The binder covered a surface of a flavin reductase like domain-containing protein from Bacteroidota, where a lysine-rich helix lay beside strands and loops bearing tyrosines, serines and acidic residues.

The target sequence was: MKRPWNIVNPAVYSLISYDENDILNMNICSYVSAVSLKPKLYLIAIDYSTKTYKNLKQNSVVVLQLLSKSHLKIIRKLGKLSGYSYNKEKYLKSKGILNDWEKHLVLKNVCALLELKKMSEINIDGDHAIFTFSVSKFKTLSEDSVLTFKDLIDNKIIL

The starting design, a helical minibinder of 64 residues, was: SDSARIDRLMAEANALRFSPDIERRRQGVERLEQIQAVPARIGDESMLHGAEVLLRQARESLRQ

Computed backbone of the complex, before any changes:
Amino acid sequence: MKRPWNIVNPAVYSLISYDENDILNMNICSYVSAVSLKPKLYLIAIDYSTKTYKNLKQNSVVVLQLLSKSHLKIIRKLGKLSGYSYNKEKYLKSKGILNDWEKHLVLKNVCALLELKKMSEINIDGDHAIFTFSVSKFKTLSEDSVLTFKDLIDNKIIL
Amino acid sequence: SDSARIDRLMAEANALRFSPDIERRRQGVERLEQIQAVPARIGDESMLHGAEVLLRQARESLRQ
């Protein structure tokens, strides 16, 4: 029987972050929640071992991407690449799958985009740090075809 | 620079610490110990906490 957290079907996000030289990294992000309406705030838990965590120590601006089902193939590839040892920006540019949005390079065909600004970091006695964010810009592009964890399981990207 | 060194050490640690080979996991611990020294030296408490969490997990993997 699946564990409690594996029977829900949450939407799949990707978080864009930038290093000290503004080089883009992009990771799949699952521990995402809206946690305030006024002001609109998000909470995202980020694994301490990731380049995303290190980037957030150095640059407070990130872009949260609500992914569509069309991103299944690129997510499989991105999940195999380490942001510490691989330039994901160069890879993504070479695939011709990026757009400009509010001076960010973002994936084409996402369902939604949010520019977030880090407000706080909360350390916990677990493997993810908790970050809170304010929303500075956003755009909804499609209400349909949101990528879900069931899609990832059905395509054997995760167990 | 400290940043480039951390990137290199973290990439190595992440490649080593999940290996089925215990000696490679030991090498992963050594990389994390070097990473831990940086936030300790510059006084970054949250980065130090993150390094300590990773190091604890890597050391626990040597006891299975």
């Amino acid at each position: 029987m699946k564990r409690p957290w594996n029977i829900v079907n949450p939407a799949v996000y990707s978080l864009i972050s930038y290093d000290e030289n503004d080089i883009l990294n992009m990771n799949i992000c699952s521990y995402v929640s809206a946690v305030s309406l006024k002001p609109k705030l998000y909470l995202i838990a980020i694994d301490y071992s990731t380049k995303t965590y290190k980037n957030l120590k150095q640059n407070s601006v990130v872009v949260l991407q609500l992914l569509s089902k069309s991103h299944l193939k690129i997510i499989r590839k991105l999940g195999k690449l380490s942001g510490y040892s691989y330039n994901k920006e160069k890879y993504l540019k070479s695939k011709g799958i990026l757009n400009d949005w509010e001076k960010h390079l973002v994936l084409k065909n996402v369902c939604a985009l949010l520019e977030l600004k880090k407000m706080s970091e909360i350390n916990i006695d677990g493997d993810h740090a908790i970050f809170t964010f304010s929303v500075s810009k956003f755009k909804t592009l499609s209400e349909d075809s949101v990528l879900t964890f069931k899609d990832l399981i059905d395509n054997k990207i995760i167990l | 620079s400290d940043s480039a060194r951390i990137d290199r050490l973290m990439a190595e640690a992440n490649a080593l610490r999940f290996s089925p080979d215990i000696e490679r996991r030991r090498q992963g611990v050594e990389r994390l110990e070097q990473i831990q020294a940086v936030p300790a030296r510059i006084g970054d408490e949250s980065m130090l906490h993150g390094a300590e969490v990773l190091l604890r997990q890597a050391r626990e993997s040597l006891r299975q």

All structures and changes in binding were computed, and none was measured at the bench. Each trial altered the working design, meaning the best binder up to that point.

The first trial put glutamate in place of the binder's Arg5, a first-helix residue with no steady target contact. The replacement had essentially no effect on predicted binding. Glu5 also stayed clear of the target, which probably explained why the charge reversal was tolerated. It was not kept.

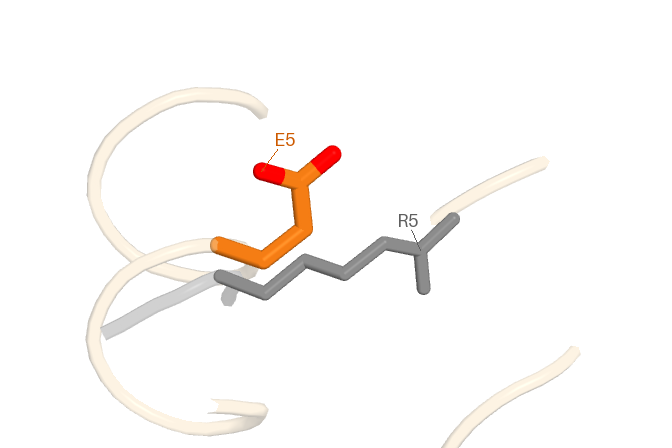
Glutamate (orange) in place of Arg5 (gray), with no target residue (blue in other close-ups) near enough to draw. Dashes in these pictures mark polar contacts in a single prediction; the text follows the consensus of the predictions, so the two can differ.

Next came glutamine in place of Met47 and arginine in place of His49, in the third helix. Met47 had grazed the target's Tyr53 and Lys57, while His49 had rested against Tyr48 and Asn123 and hydrogen-bonded to the Ile124 backbone. For this pair, predicted binding was far lower. No reliable pose emerged. Arginine may have fitted poorly where a compact ring had sat, but either replacement could have been responsible.

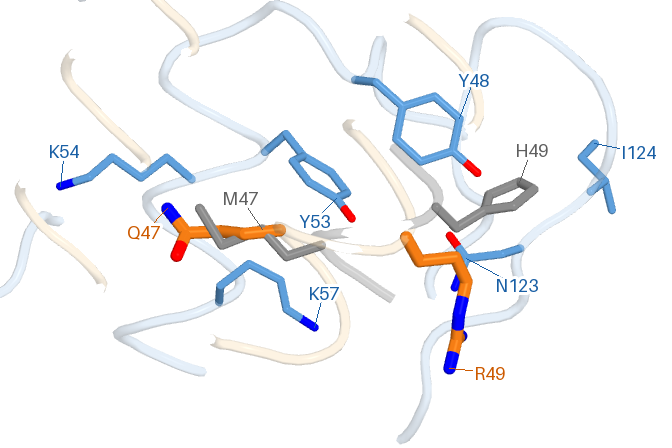
Glutamine in place of Met47 and arginine in place of His49, near target Tyr48, Tyr53, Lys57, Asn123 and Ile124.

The third trial put valine in place of Pro39, a second-helix residue without lasting target contacts. In silico, it looked like an upgrade, and it entered the working design. Val39 made no steady contact either, but the binder's Met47 now packed against the target's Lys57. Removing a helix-distorting proline may have helped the binder settle onto the surface.

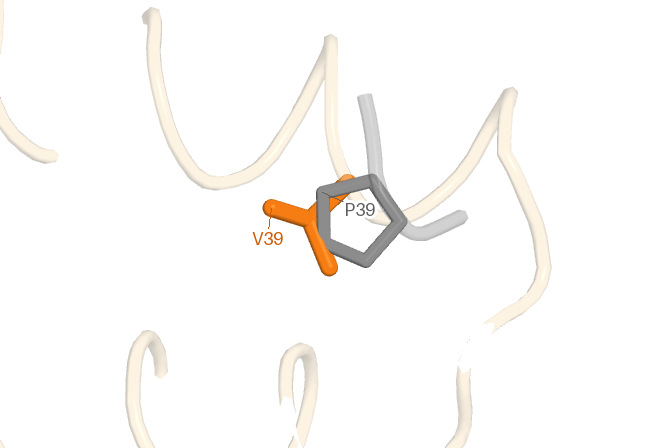
Valine in place of Pro39, with no target residue near enough to draw.

The fourth trial put valine in place of Ser3, histidine in place of Asp7 and glutamate in place of Ser46. On the target, Ser3 had hydrogen-bonded to Glu20, Lys54 and Gln58, Asp7 had formed salt bridges with Lys51 and Lys54, and Ser46 had hydrogen-bonded to Tyr53, Lys57 and Glu121. Modelled binding got much worse, and the pose was uncertain. Disturbing several polar anchors together was a plausible cause, though none could be singled out.

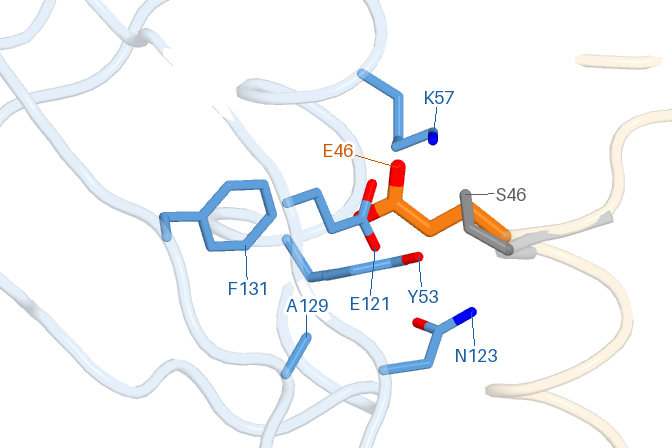
Glutamate in place of Ser46, laid onto the earlier pose beside target Tyr53, Lys57 and Glu121.

The fifth combined phenylalanine in place of Ser3, aspartate in place of His49 and leucine in place of Gly50. Ser3 and His49 had made the hydrogen bonds already described, and Gly50 had brushed the target's Tyr48. The predicted outcome was a large loss, with no dependable placement of the binder. Lost hydrogen bonds, crowding near Tyr48 or a new negative charge near the target's Asp125 could each have contributed.

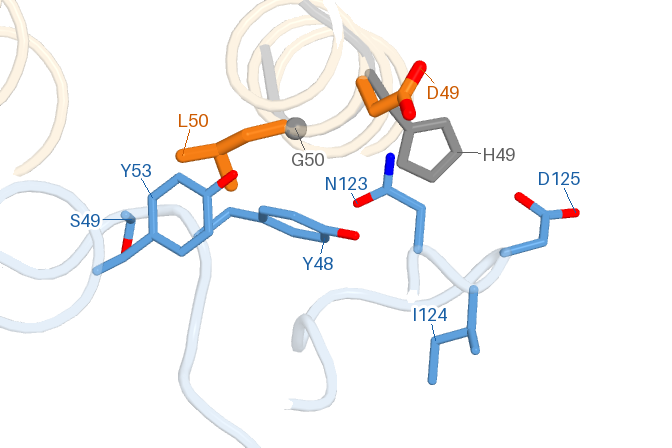
Aspartate in place of His49 and leucine in place of Gly50, overlaid on the earlier pose near target Tyr48, Asn123 and Asp125.

Aspartate then went in place of Glu52, a third-helix residue with no regular partner on the target. This binder was predicted to engage about as tightly as the working design, which stayed unchanged. Asp52 found no partner either, so shortening the side chain at the same charge apparently mattered little.

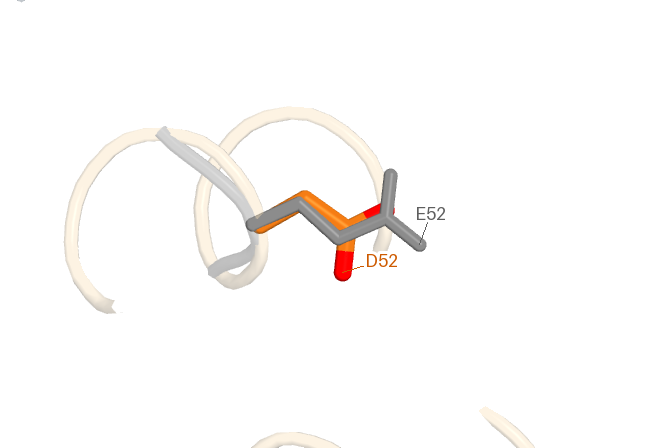
Aspartate in place of Glu52, with no target residue close enough to show.

The seventh trial put asparagine in place of Arg17, which had hydrogen-bonded from the first helix to the target's Ser49, and leucine in place of His49, the partner of the target's Ile124 backbone. Together they severely impaired predicted binding and left no trustworthy pose. Leucine's side chain could not hydrogen-bond and asparagine may have lacked the reach, but their effects were not separated.

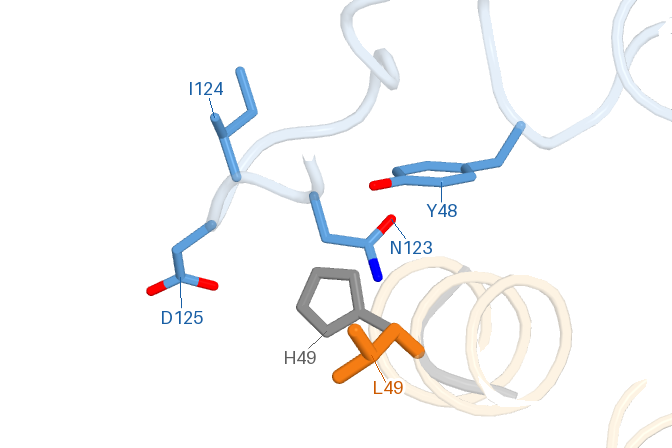
Leucine in place of His49, laid onto the earlier pose among target Tyr48, Asn123, Ile124 and Asp125.

The eighth put phenylalanine in place of Ser46, leucine in place of Val53 and arginine in place of Leu54, all in the third helix. Ser46 had bonded to the target's Tyr53, Lys57 and Glu121, Val53 had skimmed Gly126 and Asp127, and Leu54 had lain against Tyr48 and Ser49. Computed binding was far lower, and the pose was unresolved. A bulky ring in a small polar site and a charge in a packing position were both possible causes.

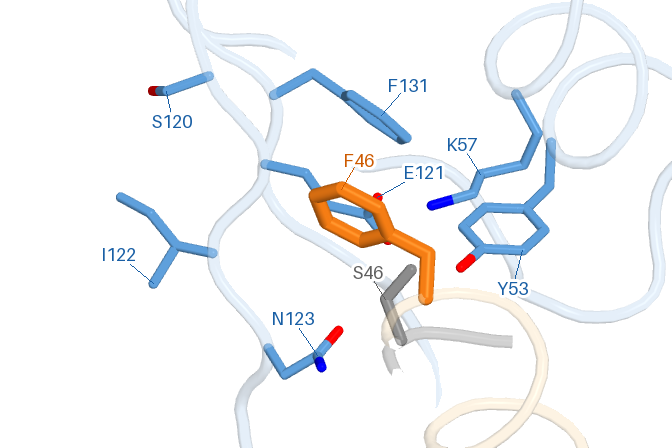
Phenylalanine in place of Ser46, overlaid on the earlier pose near target Tyr53, Lys57, Glu121 and Phe131.

The ninth paired histidine in place of Ser46 with aspartate in place of His49, changing the residues that had bonded to the target's Glu121 and Ile124. In silico, this looked like a major downgrade. No convincing complex formed, which suggested that at least one of these sites was particular about size or charge.

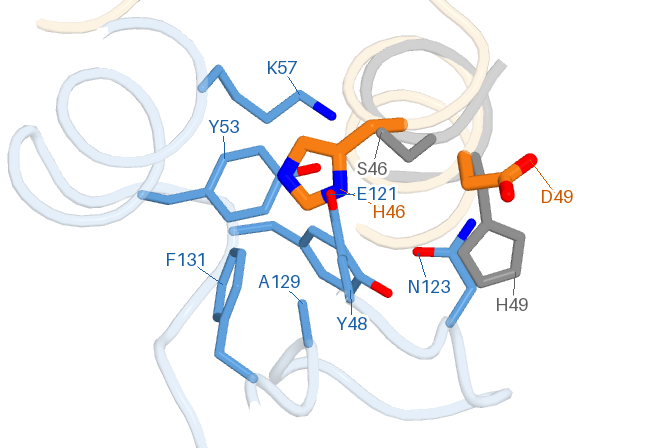
Histidine in place of Ser46 and aspartate in place of His49, laid onto the earlier pose near target Tyr48, Tyr53, Lys57, Glu121 and Asn123.

The tenth put tyrosine in place of Ser3, which had hydrogen-bonded from the start of the first helix to the target's Glu20, Lys54 and Gln58. Predicted binding got worse. Tyr3 leaned on Lys54 and Gln58 without those bonds, and the binder's Ile6 lost its packing against Lys54. The large ring probably could not position a hydroxyl where serine had held one.

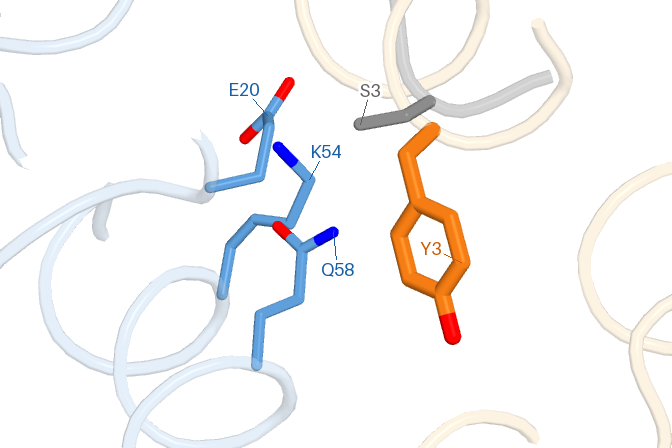
Tyrosine in place of Ser3, beside target Glu20, Lys54 and Gln58.

The eleventh put valine in place of Ile6, alanine in place of Arg17 and glutamate in place of Arg56. These had, respectively, packed against the target's Lys54, hydrogen-bonded to Ser49 and formed a salt bridge with Asp125. The computed result was a heavy loss, without a reliable pose. The shorter side chains may have fallen short of their partners, and Glu56 may have repelled Asp125.

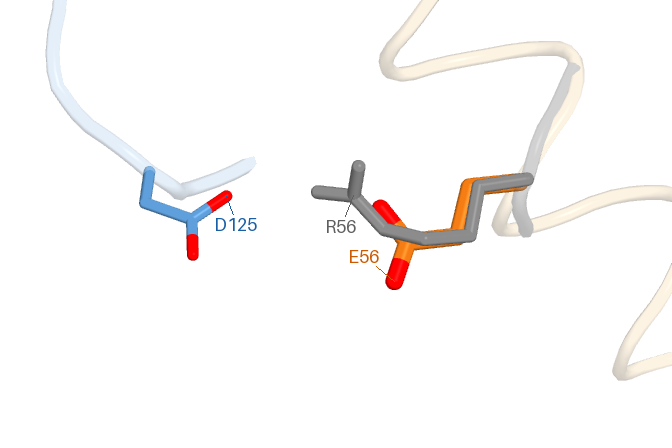
Glutamate in place of Arg56, overlaid on the earlier pose beside target Asp125.

The twelfth combined glutamate in place of Arg5, still without a steady contact, and tyrosine in place of Met47, which had rested on the target's Lys57. This binder was predicted to engage more tightly than the working design, and both replacements were carried forward. Tyr47 packed against the target's Tyr53 as well as Lys57, while Glu5 remained free. Since Glu5 alone had been neutral earlier, the likelier source of the gain was the broad ring meeting an aromatic neighbour and the lysine's hydrocarbon stem.

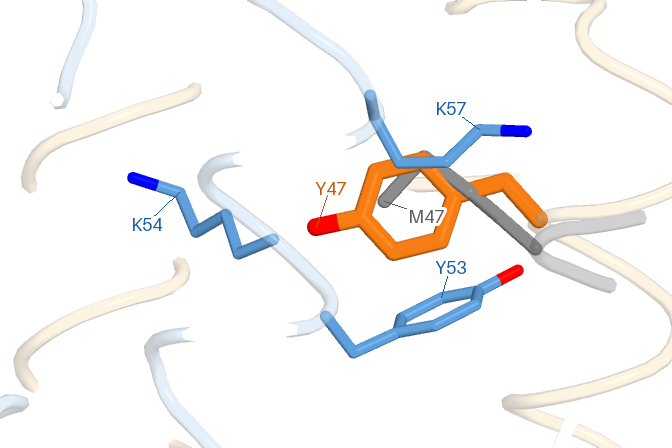
Tyrosine in place of Met47, beside target Tyr53, Lys54 and Lys57.

Glutamine then went in place of Tyr47, which had spanned the target's Tyr53 and Lys57. This sharply impaired modelled binding. Gln47 kept the contact with Lys57 but not with Tyr53, and packing shifted elsewhere, supporting the inference that the aromatic ring mattered here.

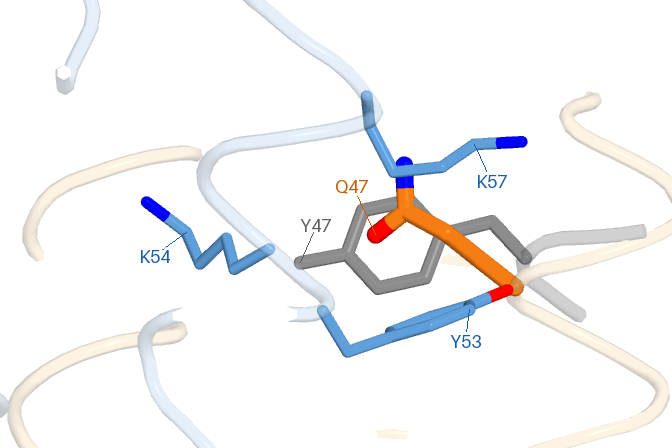
Glutamine in place of Tyr47, beside target Tyr53, Lys54 and Lys57.

The fourteenth trial put histidine in place of Phe18, in a loop, and lysine in place of Glu45, in the third helix. Neither original residue had steadily touched the target. For this pair, predicted binding was lower. The new residues made no steady contacts either, but the binder's Asp44 lost its salt bridge to the target's Lys57 and Ser46 lost its backbone bond to Tyr53, although Tyr47 and His49 gained contacts. A positive charge beside Asp44 may have unsettled that region, though His18 could not be excluded.

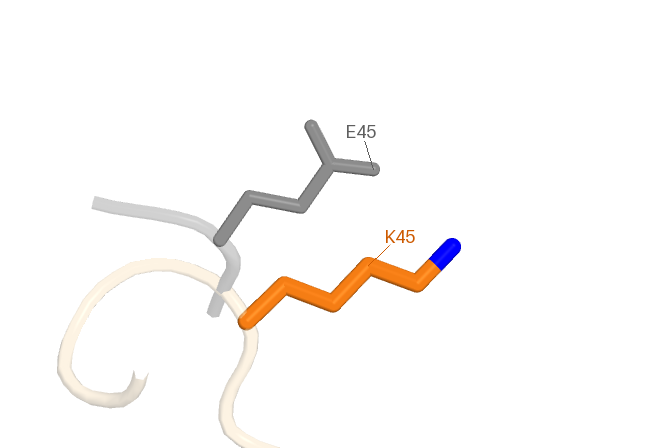
Lysine in place of Glu45, with no target residue near enough to draw.

The fifteenth put leucine in place of Ile22 and arginine in place of Gln36 in the second helix, with valine in place of Ala51 in the third. None had held a target contact. In silico, the set looked like an upgrade, and all three joined the working design. The new residues also stayed off the target, and the binder's Ser46 and Val53 lost some contacts, so the interface did not explain the gain.

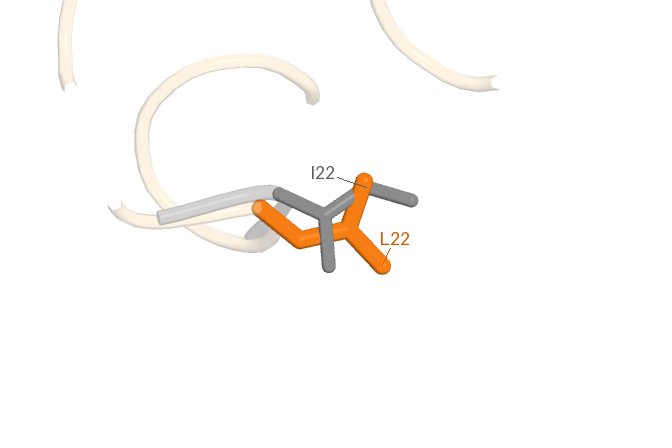
Leucine in place of Ile22, with no target residue close enough to show.

The sixteenth put isoleucine in place of Ala11, a first-helix residue that had just reached the target's Tyr84 and Ser85. Predicted binding got worse. Ile11 packed against both, so the contacts gave no clear reason; the branched side chain may have been too bulky beside that loop.

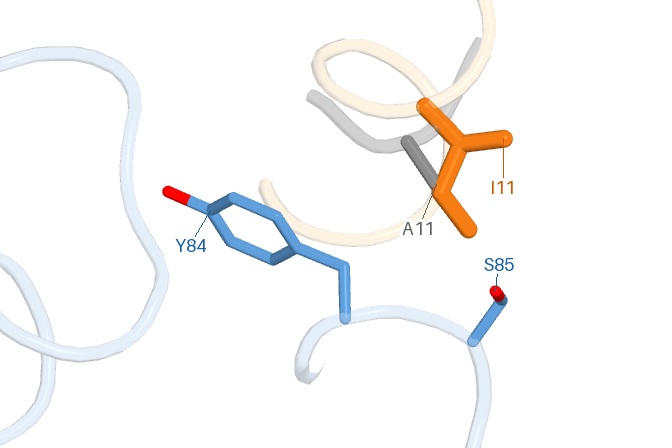
Isoleucine in place of Ala11, beside target Tyr84 and Ser85.

The best design came from the fifteenth trial and was predicted to bind far better than the start, with a confidently modelled interface. It carried Glu5, Leu22, Arg36, Val39, Tyr47 and Val51.

Its sequence was: SDSAEIDRLMAEANALRFSPDLERRRQGVERLEQIRAVVARIGDESYLHGVEVLLRQARESLRQ

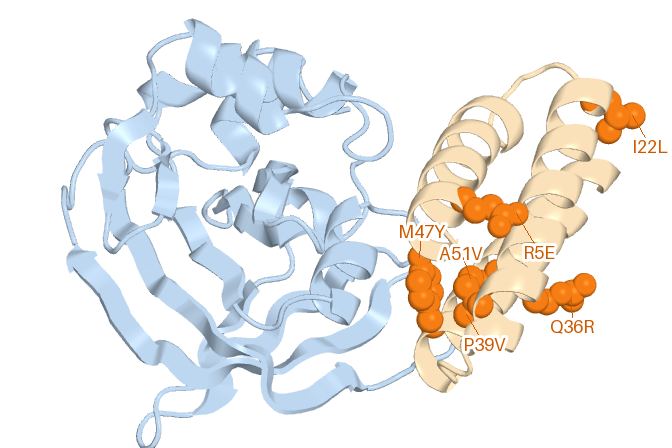
The whole final complex, with the target pale blue, the binder pale orange and side chains that differed from the start as orange spheres.

Overall, the predictions favored a binder that gripped this target with its first and third helices. In the first, a small hydrogen-bonding Ser3 met the target's Glu20 and Lys54, and acidic Asp7 paired with Lys51 and Lys54. The binder's Ile6 and Met10 supplied nonpolar packing, and its Asn14 and Arg17 hydrogen-bonded to the target's Ser49. In and just before the third helix, acidic Asp44 faced the target's Lys57, small polar Ser46 bridged Lys57 and Glu121, and aromatic Tyr47 covered Tyr53 and Lys57. The binder's His49 bonded to the target's Ile124 backbone, and its hydrophobic Leu54 lay against Tyr48 and Ser49.

Single replacements argued for avoiding tyrosine at binder position 3, isoleucine at 11 and glutamine at 47. Every variant that altered Ser46 or His49 was predicted to fare far worse, though always alongside other changes. Away from the interface, the predictions favored valine over proline at 39 and, as a group, Leu22, Arg36 and Val51.